Interviewer: The target is a carboxypeptidase regulatory-like domain-containing protein from Calycomorphotria hydatis: MSRIFALLLLCGTLLSAGCSPKSDGPQRYSLSGVVTYNGQPVEYGQVMLSPDRDKGNSGPASVARIQNGEYETFPGKGVVGGAFKVTITSDNPQNEYSDPIFPPYKTTVELPHEATTHDFVVPVK

The starting antibody Fv, numbered sequentially along each chain, is: VH: QVQLQQSGAELVKPGASVKLSCTPSGFTGTPPYVQWVKQRPEQGLEWIGRIFAGIGTTKYDPKFQGKATITADTSSNTAYLQLSSLTSEDTAVYYCASTGYDYENSRLREYWGQGTTVTVSS VL: DIEMTQSPSSLGVSVGEKVTMSCKSSQNLLRPVRGRNYLAWYQQKPGQSPKLLIYWASTRASGVPDRFTGTGSGTDFTLTISSVKAEDLAVYYCQQIYEPPLTFGAGTKLELK

This is the structural model for those sequences.
């Protein structure tokens, strides 16, 4: 009869006292890959991924820098999976005051609910 | 809402070194370029140099080589200007600026920090 | 290095008057493949950071009133304020943005009479 109090004290006070970390956002998965333009790596630029609300997706946007043709989302800043609208942009590493190397490239992608690799090819106009 | 927050004023002695910071907030992604500009009291603007953040490559005005060292910390997105062997000629306001292309509007955008005053007194 | 020469060093004007100031570079700032002149103009009000007014010699930065006009090409550039307002009291700098070091002119100080 008295033994129930000891178990309740152990479970109620120590385990529930804010020791259960909870994420306030959806689970996010790492995304990486390469970006090419005109057969060459995009030296510097950006991949922006926004959940495609028109296809019922939701959640945070993800942004990754392109360096030497490669991009990877920062740990904890990956994608939620599902349908995305993607915008790819370039920087000119020689002159910060120059036009971009190509106009912003917009596309869509379906991403799995797991860490994955996806390559982008920016079309030549 | 987009800002470059610079570190506080410095009062230092000749021969010392100082390290100034410039931290972006409200930006989407990491700013690609951070520039540093010097302005002595009642005088014009002098370009010191810039860093291409993420890669870490720098360019300097030759007259600041050996005086100024520009670095960046990608984990905090903070850029730094270190000034060495300080003299009274280094008494100035030091600005950081970030320049980038606004793809949505097909134009350049440039943001300036508030400036950091460095006073070198003997 | 590219030298930038501004004139005059100062101007006194009345509200509503047209102001013209000059910036000359020691080197051609035109990149022909893109047809752009790599020249910027800045406004710095007392106690404030510089503000980009004009880039590529004639393109107004966001939020800059259309009374500010940049013209010129090659080595000779002009900033014009079509009708000066009291809030235009500042020093105006040109800067070549063609290649590092990105040198500034010495500035033109605009004073209201």
């Amino acid at each position: 009869m008295s033994r129930i109090f000891a178990l309740l004290l152990l479970c109620g006070t120590l385990l529930s006292a804010g020791c259960s970390p909870k994420s306030d956002g959806p689970q996010r998965y790492s995304l990486s890959g390469v970006v090419t333009y005109n057969g060459q790596p995009v030296e510097y630029g950006q991949v922006m991924l926004s959940p495609d609300r028109d296809k019922g997706n939701s959640g945070p946007a993800s942004v990754a820098r392109i360096q030497n043709g490669e991009y990877e989302t920062f740990p904890g800043k990956g994608v939620v999976g599902g349908a995305f609208k993607v915008t790819i942009t370039s920087d000119n590493p020689q002159n910060e005051y120059s036009d971009p190397i190509f106009p912003p490239y917009k596309t869509t992608v379906e991403l799995p609910h797991e860490a994955t690799t996806h390559d982008f090819v920016v079309p030549v106009k | 809402q987009v800002q470059l927050q610079q570190s506080g004023a410095e009062l230092v002695k000749p021969g010392a070194s100082v390290k100034l910071s410039c931290t972006p907030s409200g930006f989407t992604g990491t700013p690609p370029y951070v520039q540093w500009v010097k302005q002595r009291p009642e005088q014009g603007l002098e370009w010191i140099g810039r860093i291409f953040a993420g890669i870490g490559t720098t360019k300097y005005d030759p007259k600041f080589q050996g005086k100024a060292t520009i670095t960046a910390d990608t984990s905090s997105n903070t850029a730094y200007l270190q000034l060495s062997s300080l003299t009274s000629e280094d008494t100035a306001v030091y600005y950081c600026a970030s320049t980038g292309y606004d793809y949505e509007n097909s134009r350049l955008r440039e943001y300036w920090g508030q400036g950091t005053t460095v006073t070198v007194s003997s | 290095d590219i030298e930038m020469t501004q004139s005059p060093s100062s101007l006194g004007v009345s509200v509503g008057e047209k102001v013209t100031m000059s910036c000359k570079s020691s080197q051609n700032l035109l990149r022909p493949v893109r047809g752009r002149n790599y020249l910027a103009w800045y406004q710095q009000k007392p106690g404030q950071s510089p503000k980009l007014l004009i880039y590529w010699a004639s393109t107004r930065a966001s939020g800059v009133p259309d009374r500010f006009t940049g013209t010129g090409s090659g080595t000779d550039f002009t900033l014009t304020i079509s009708s000066v307002k009291a809030e235009d009291l500042a020093v105006y700098y040109c800067q070549q943005i063609y290649e590092p070091p990105l040198t500034f002119g010495a500035g033109t100080k605009l004073e209201l009479k």

How does it sit?

Designer: It closes around one target loop. Target Tyr97 nestles between the chains, hydrogen-bonded to heavy Gln35, heavy Glu110 and light Tyr42. Heavy Arg50 forms a salt bridge with target Glu96, as light Arg34 and Arg36 do with target Asp99. All structures and outcomes here are computed predictions, untested by experiment.

Interviewer: Does heavy Thr99 to Pro with heavy Tyr101 to Trp sacrifice binding strength?

Designer: No, predicted strength improves, and this candidate becomes the reference, the design we build on. Proline keeps threonine's contacts with target Glu96 and Tyr97. Tryptophan still meets target Pro100, but also reaches Asp99 and hydrogen-bonds to the Ser98 backbone. Its larger ring may help, though neither edit is tested alone.

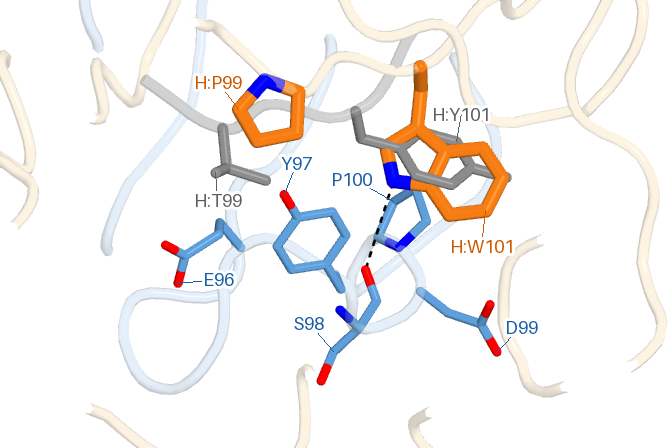
Heavy Thr99 to Pro and Tyr101 to Trp beside target Glu96 through Pro100, with old side chains gray, new ones orange and target residues blue. Each close-up shows one of several predicted models, with close polar atoms joined by dashes; some don't hold up in repeat predictions, and the text doesn't count them.

Interviewer: Would ordering heavy Phe52 to Ile with heavy Gly54 to Leu give me a better binder?

Designer: No, a worse one is predicted. Phenylalanine spans target Tyr44, Asp91 and Pro93, whereas isoleucine keeps only Pro93. Leucine merely grazes target Gln46, so it probably offers little compensation.

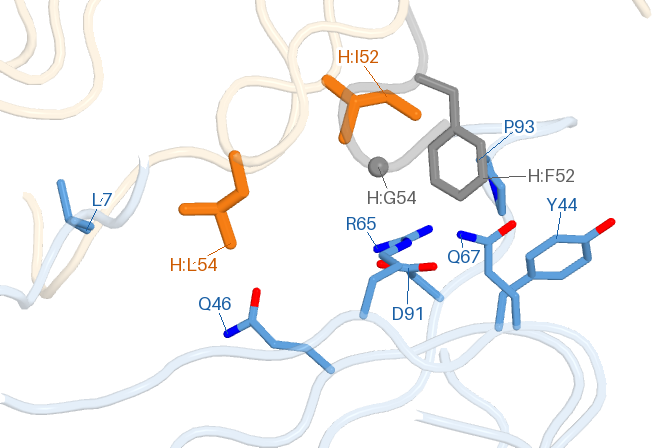
Heavy Phe52 to Ile and Gly54 to Leu near target Tyr44, Gln46, Asp91 and Pro93.

Interviewer: Suppose heavy Phe52 to Ser and heavy Ile55 to Thr are introduced. What happens to binding?

Designer: It is expected to weaken. Threonine still rests against target Tyr44, but serine holds none of phenylalanine's contacts. That again suggests this patch suits a broad ring.

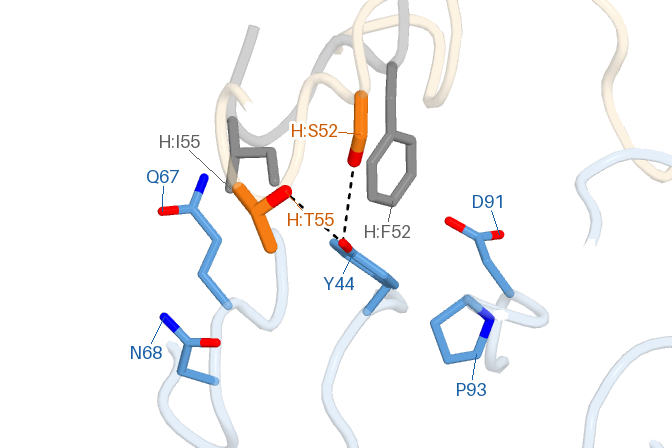
Heavy Phe52 to Ser and Ile55 to Thr near target Tyr44, Asp91 and Pro93.

Interviewer: Does heavy Tyr33 to Phe with heavy Ser106 to Trp cost any strength?

Designer: No, modelled strength improves, and both edits join the reference. Phenylalanine gives up tyrosine's hydrogen bond to the target Asn92 backbone, keeps Glu96 and adds Pro93. Tryptophan lies against target Pro100, Pro103 and Pro104, where serine has no lasting contact. Aromatic faces suit proline rings, so either edit could contribute.

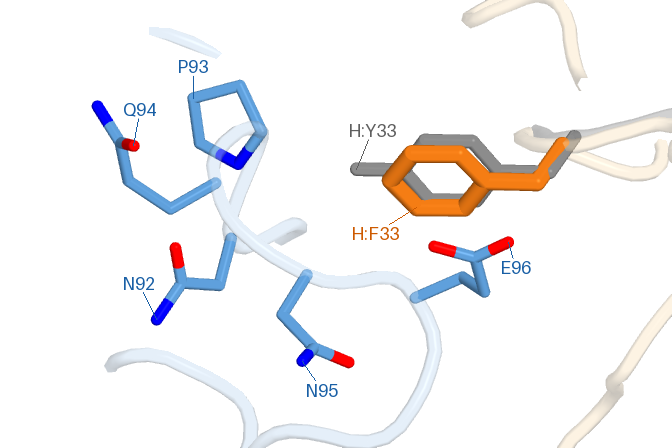
Heavy Tyr33 to Phe beside target Asn92 through Glu96.

Interviewer: Would heavy Thr30 to Gln with light Arg36 to Tyr be a better binder to order?

Designer: No, it is predicted to be equivalent, so the reference stays. Glutamine keeps the backbone bond to target Gln46, reaches Val63 and hydrogen-bonds to Arg65. Tyrosine trades a salt bridge with target Asp99 for a hydrogen bond and packing. Gains and losses may cancel.

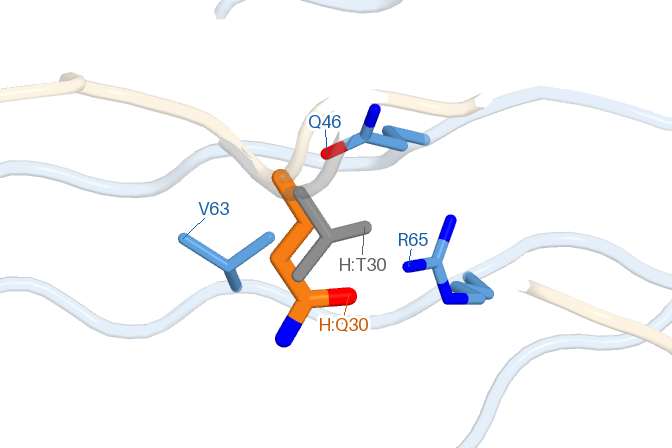
Heavy Thr30 to Gln with target Gln46, Val63 and Arg65.

Interviewer: Suppose we make heavy Phe33 to Leu and light Leu102 to Phe. What follows?

Designer: Predicted binding weakens. The new light-chain ring extends beyond target Tyr97 to Asn95 and Glu96, but heavy Leu33 loses target Pro93, and heavy Glu110 no longer presses against target Tyr97. Extra bulk may disturb that pocket, though either edit could be responsible.

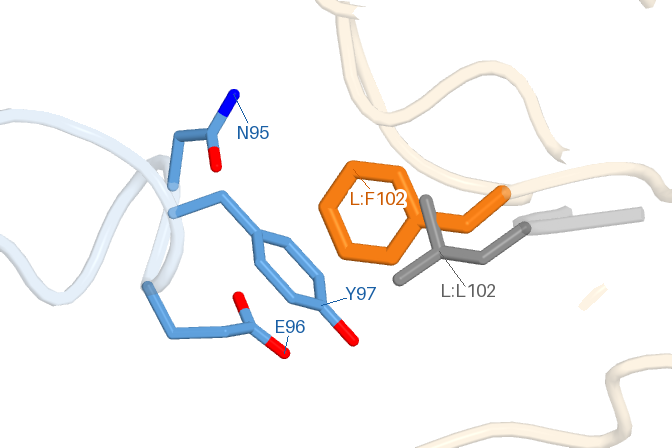
Light Leu102 to Phe with target Asn95, Glu96 and Tyr97.

Interviewer: Does heavy Phe33 to Pro with heavy Gly54 to Asp sacrifice strength?

Designer: No, computed strength is preserved, and the reference stands. Proline loses target Pro93 and only brushes Glu96. Aspartate, unlike the scarcely engaged glycine, hydrogen-bonds to target Tyr44 and pairs with the positive Arg65, perhaps offsetting the missing ring.

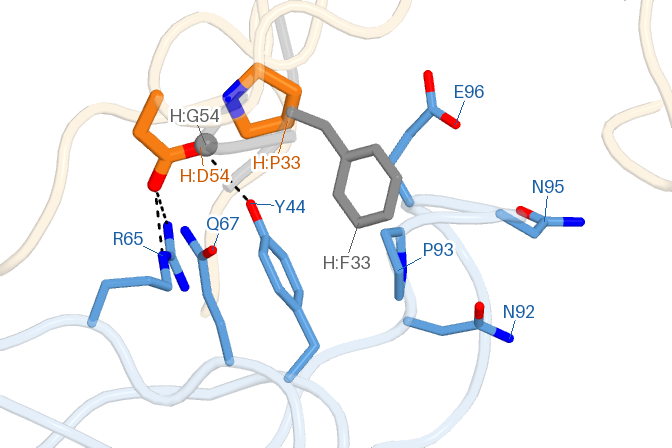
Heavy Phe33 to Pro and Gly54 to Asp near target Tyr44, Arg65, Pro93 and Glu96.

Interviewer: Would ordering heavy Phe33 to Pro with heavy Tyr103 to Ile improve on what I have?

Designer: No, this candidate is modelled as worse. Proline keeps target Glu96 but again loses Pro93. Isoleucine only skims target Thr89 and Pro104, which tyrosine sits against. Here nothing seems to make up for the lost rings.

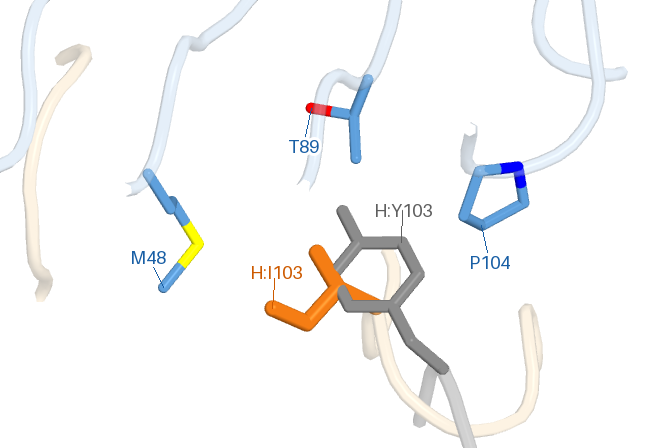
Heavy Tyr103 to Ile with target Met48, Thr89 and Pro104.

Interviewer: Suppose light Tyr38 to Arg and light Tyr98 to Gly go in. How does binding respond?

Designer: It is predicted to weaken. Arginine gains a salt bridge to target Asp99 and a bond to the Tyr97 backbone, but abandons tyrosine's contacts with Asn95 and Ser98. Glycine retains the backbone bond to target Asn95, though it may loosen its own loop. A new charge pair guarantees nothing.

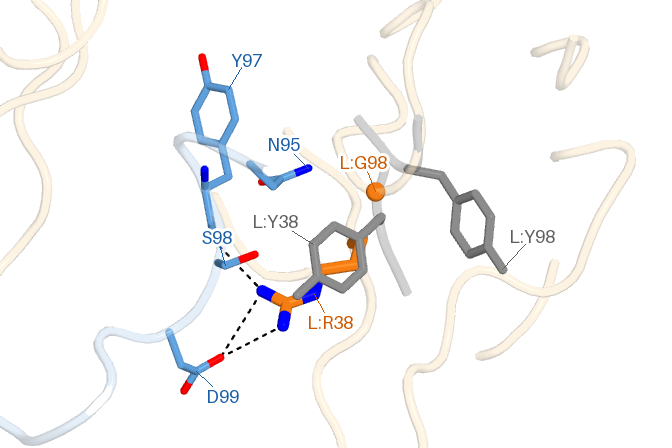
Light Tyr38 to Arg and Tyr98 to Gly near target Asn95, Tyr97, Ser98 and Asp99.

Interviewer: Does heavy Phe33 to Pro with heavy Pro99 to Asp sacrifice strength?

Designer: Yes, predicted strength falls sharply. The binder sits differently, and neither new residue holds the target. Since the same proline edit is tolerated in another pairing, I suspect the aspartate, which puts negative charge where heavy Pro99 meets target Tyr97 and the acidic Glu96.

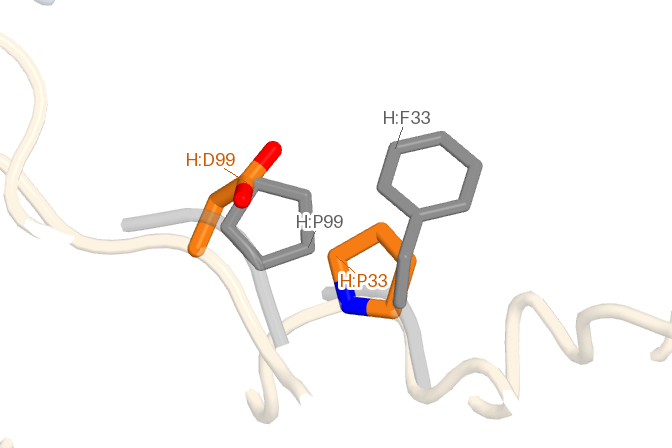
Heavy Phe33 to Pro and Pro99 to Asp, with the old binder laid onto the new pose.

Interviewer: Would heavy Thr30 to Ser with heavy Pro99 to Val get me a better binder?

Designer: No, a worse one is expected. Serine keeps the backbone bond to target Gln46 and swaps packing against Arg65 for a hydrogen bond. Valine retains target Tyr97 but loses Glu96, while heavy Arg50 loses its bond to the target Pro93 backbone. Proline's rigid shape may suit this spot.

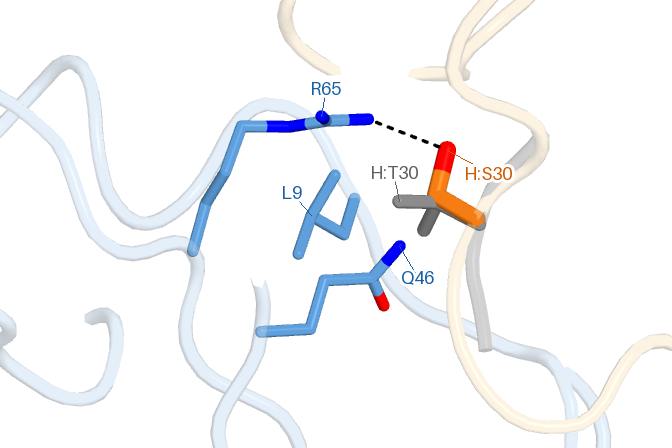
Heavy Thr30 to Ser near target Gln46 and Arg65, with the old binder laid onto the new pose.

Interviewer: Suppose heavy Ala53 to Val and heavy Gly54 to Ala are introduced. What happens?

Designer: Modelled binding improves, making this the reference. Valine only grazes target Arg65, like the residue it replaces, while heavy Ala54 turns a faint contact with target Gln67 into a backbone hydrogen bond. Elsewhere, heavy Glu104 gains a salt bridge to target Lys106. The edits may work by settling the loop, since the side chains add little contact.

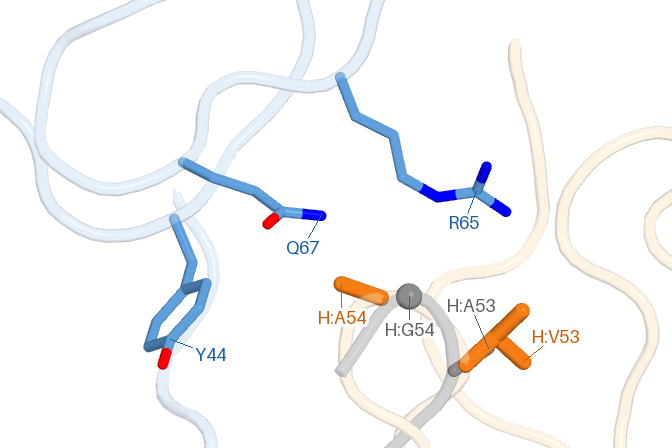
Heavy Ala53 to Val and Gly54 to Ala with target Tyr44, Arg65 and Gln67.

Interviewer: Does heavy Thr28 to Gln with heavy Ile55 to Leu give up strength?

Designer: No, predicted strength holds, and the reference is unchanged. Heavy position 28 stays at the fringe of target Met48 and Val63. Leucine covers target Tyr44 as isoleucine does, consistent with their similar size and greasiness.

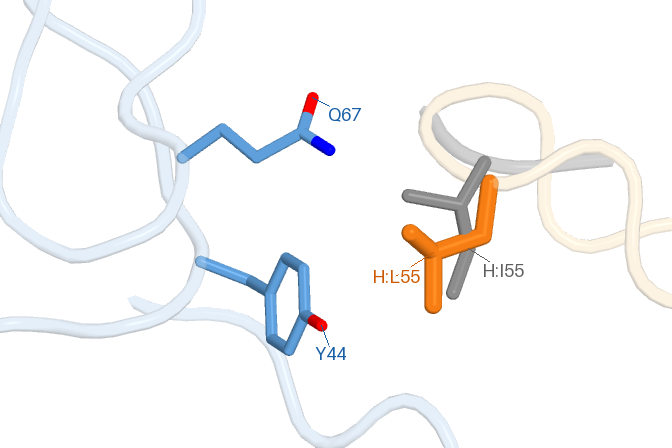
Heavy Ile55 to Leu with target Tyr44 and Gln67.

Interviewer: Would ordering heavy Pro32 to Ile with heavy Leu108 to Phe give me something better?

Designer: No, the candidate is computed to be equivalent, so neither edit is kept. The positions still meet target Asp91 and Tyr97 respectively, and the added bulk finds no new partner. The salt bridge to target Lys106 disappears, suggesting it is dispensable.

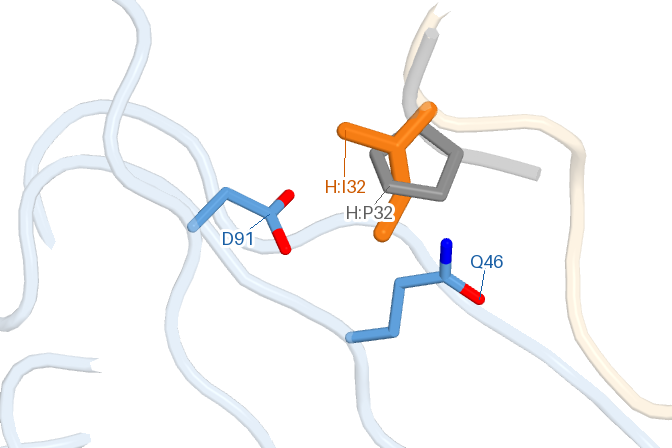
Heavy Pro32 to Ile with target Gln46 and Asp91.

Interviewer: Suppose we introduce heavy Trp106 to Pro and heavy Arg109 to Phe. What becomes of binding?

Designer: It is predicted to weaken greatly, and the binder cannot be placed reliably. In the reference, the tryptophan covers target Pro103 and Pro104, while the arginine has no stable target partner. Either edit might distort this heavy-chain loop, but there are no dependable new contacts to judge by.

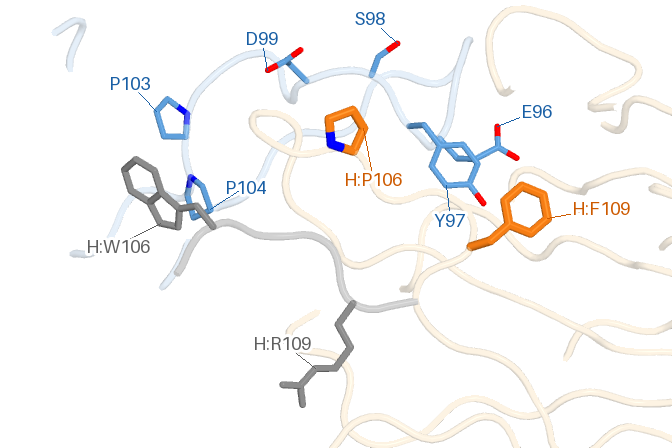
Heavy Trp106 to Pro and Arg109 to Phe, laid onto the earlier pose near target Glu96 through Asp99, Pro103 and Pro104.

Interviewer: Does heavy Phe33 to Arg with heavy Arg50 to Tyr sacrifice strength?

Designer: Yes, the predicted loss is large, with no trustworthy placement. In the reference, heavy Arg50 pairs with target Glu96 and bonds to the Pro93 and Gln94 backbone, while heavy Phe33 covers target Pro93 and Glu96. Ring and charge apparently cannot trade places.

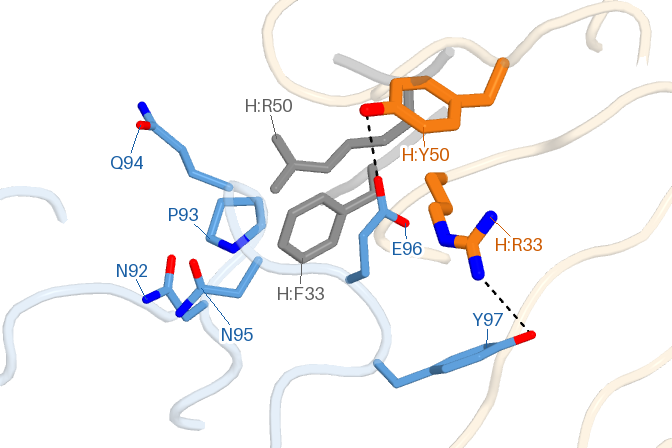
Heavy Phe33 to Arg and Arg50 to Tyr with target Asn92 through Tyr97.

Interviewer: Would ordering heavy Trp106 to Ser with light Tyr38 to Phe give me a better binder?

Designer: No, an equivalent one is predicted, so the reference stays. Serine loses target Pro103 and Pro104. Phenylalanine drops the hydrogen bond to target Ser98 but lies against Asn95, Tyr97 and Ser98. Either that compensates, or the tryptophan matters less than its contacts suggest.

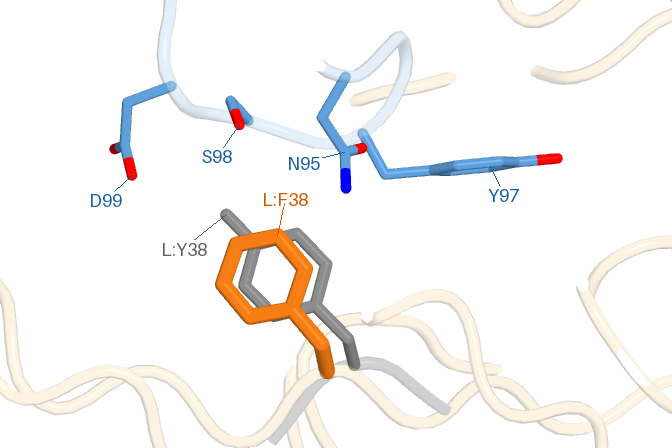
Light Tyr38 to Phe with target Asn95, Tyr97, Ser98 and Asp99.

Interviewer: Which design comes out best?

Designer: The one carrying heavy Tyr33 to Phe, Ala53 to Val, Gly54 to Ala, Thr99 to Pro, Tyr101 to Trp and Ser106 to Trp, with the light chain unchanged. It is predicted to be far better than the start, with moderate confidence in its interface. Its sequence is: VH: QVQLQQSGAELVKPGASVKLSCTPSGFTGTPPFVQWVKQRPEQGLEWIGRIFVAIGTTKYDPKFQGKATITADTSSNTAYLQLSSLTSEDTAVYYCASPGWDYENWRLREYWGQGTTVTVSS VL: DIEMTQSPSSLGVSVGEKVTMSCKSSQNLLRPVRGRNYLAWYQQKPGQSPKLLIYWASTRASGVPDRFTGTGSGTDFTLTISSVKAEDLAVYYCQQIYEPPLTFGAGTKLELK

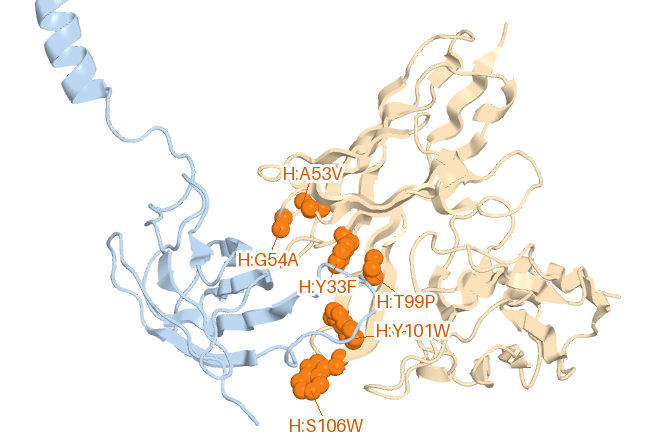
The final complex, with the target pale blue, the binder pale orange and side chains that differ from the start as orange spheres.

Interviewer: So what does this target want from a binder?

Designer: The predictions favor a snug pocket with hydrogen-bond partners for target Tyr97, flanked by positive charge: heavy Arg50 for target Glu96, and light Arg34 and Arg36 for target Asp99, though tyrosine can replace light Arg36 in one pairing.

Around that core, they favor aromatic rings at heavy 33, 52, 101 and 103, facing the target's prolines, and at light 38, where the hydroxyl appears optional. Heavy 99 fares best with proline, heavy 53 and 54 with valine and alanine together, and heavy 55 with isoleucine or leucine. The case for heavy Trp106 is less firm.

They argue against shrinking heavy Phe52, putting acid at heavy 99, exchanging ring and charge at heavy 33 and 50, or combining proline at heavy 106 with phenylalanine at heavy 109. Because the edits come in pairs, each single-position preference remains an inference.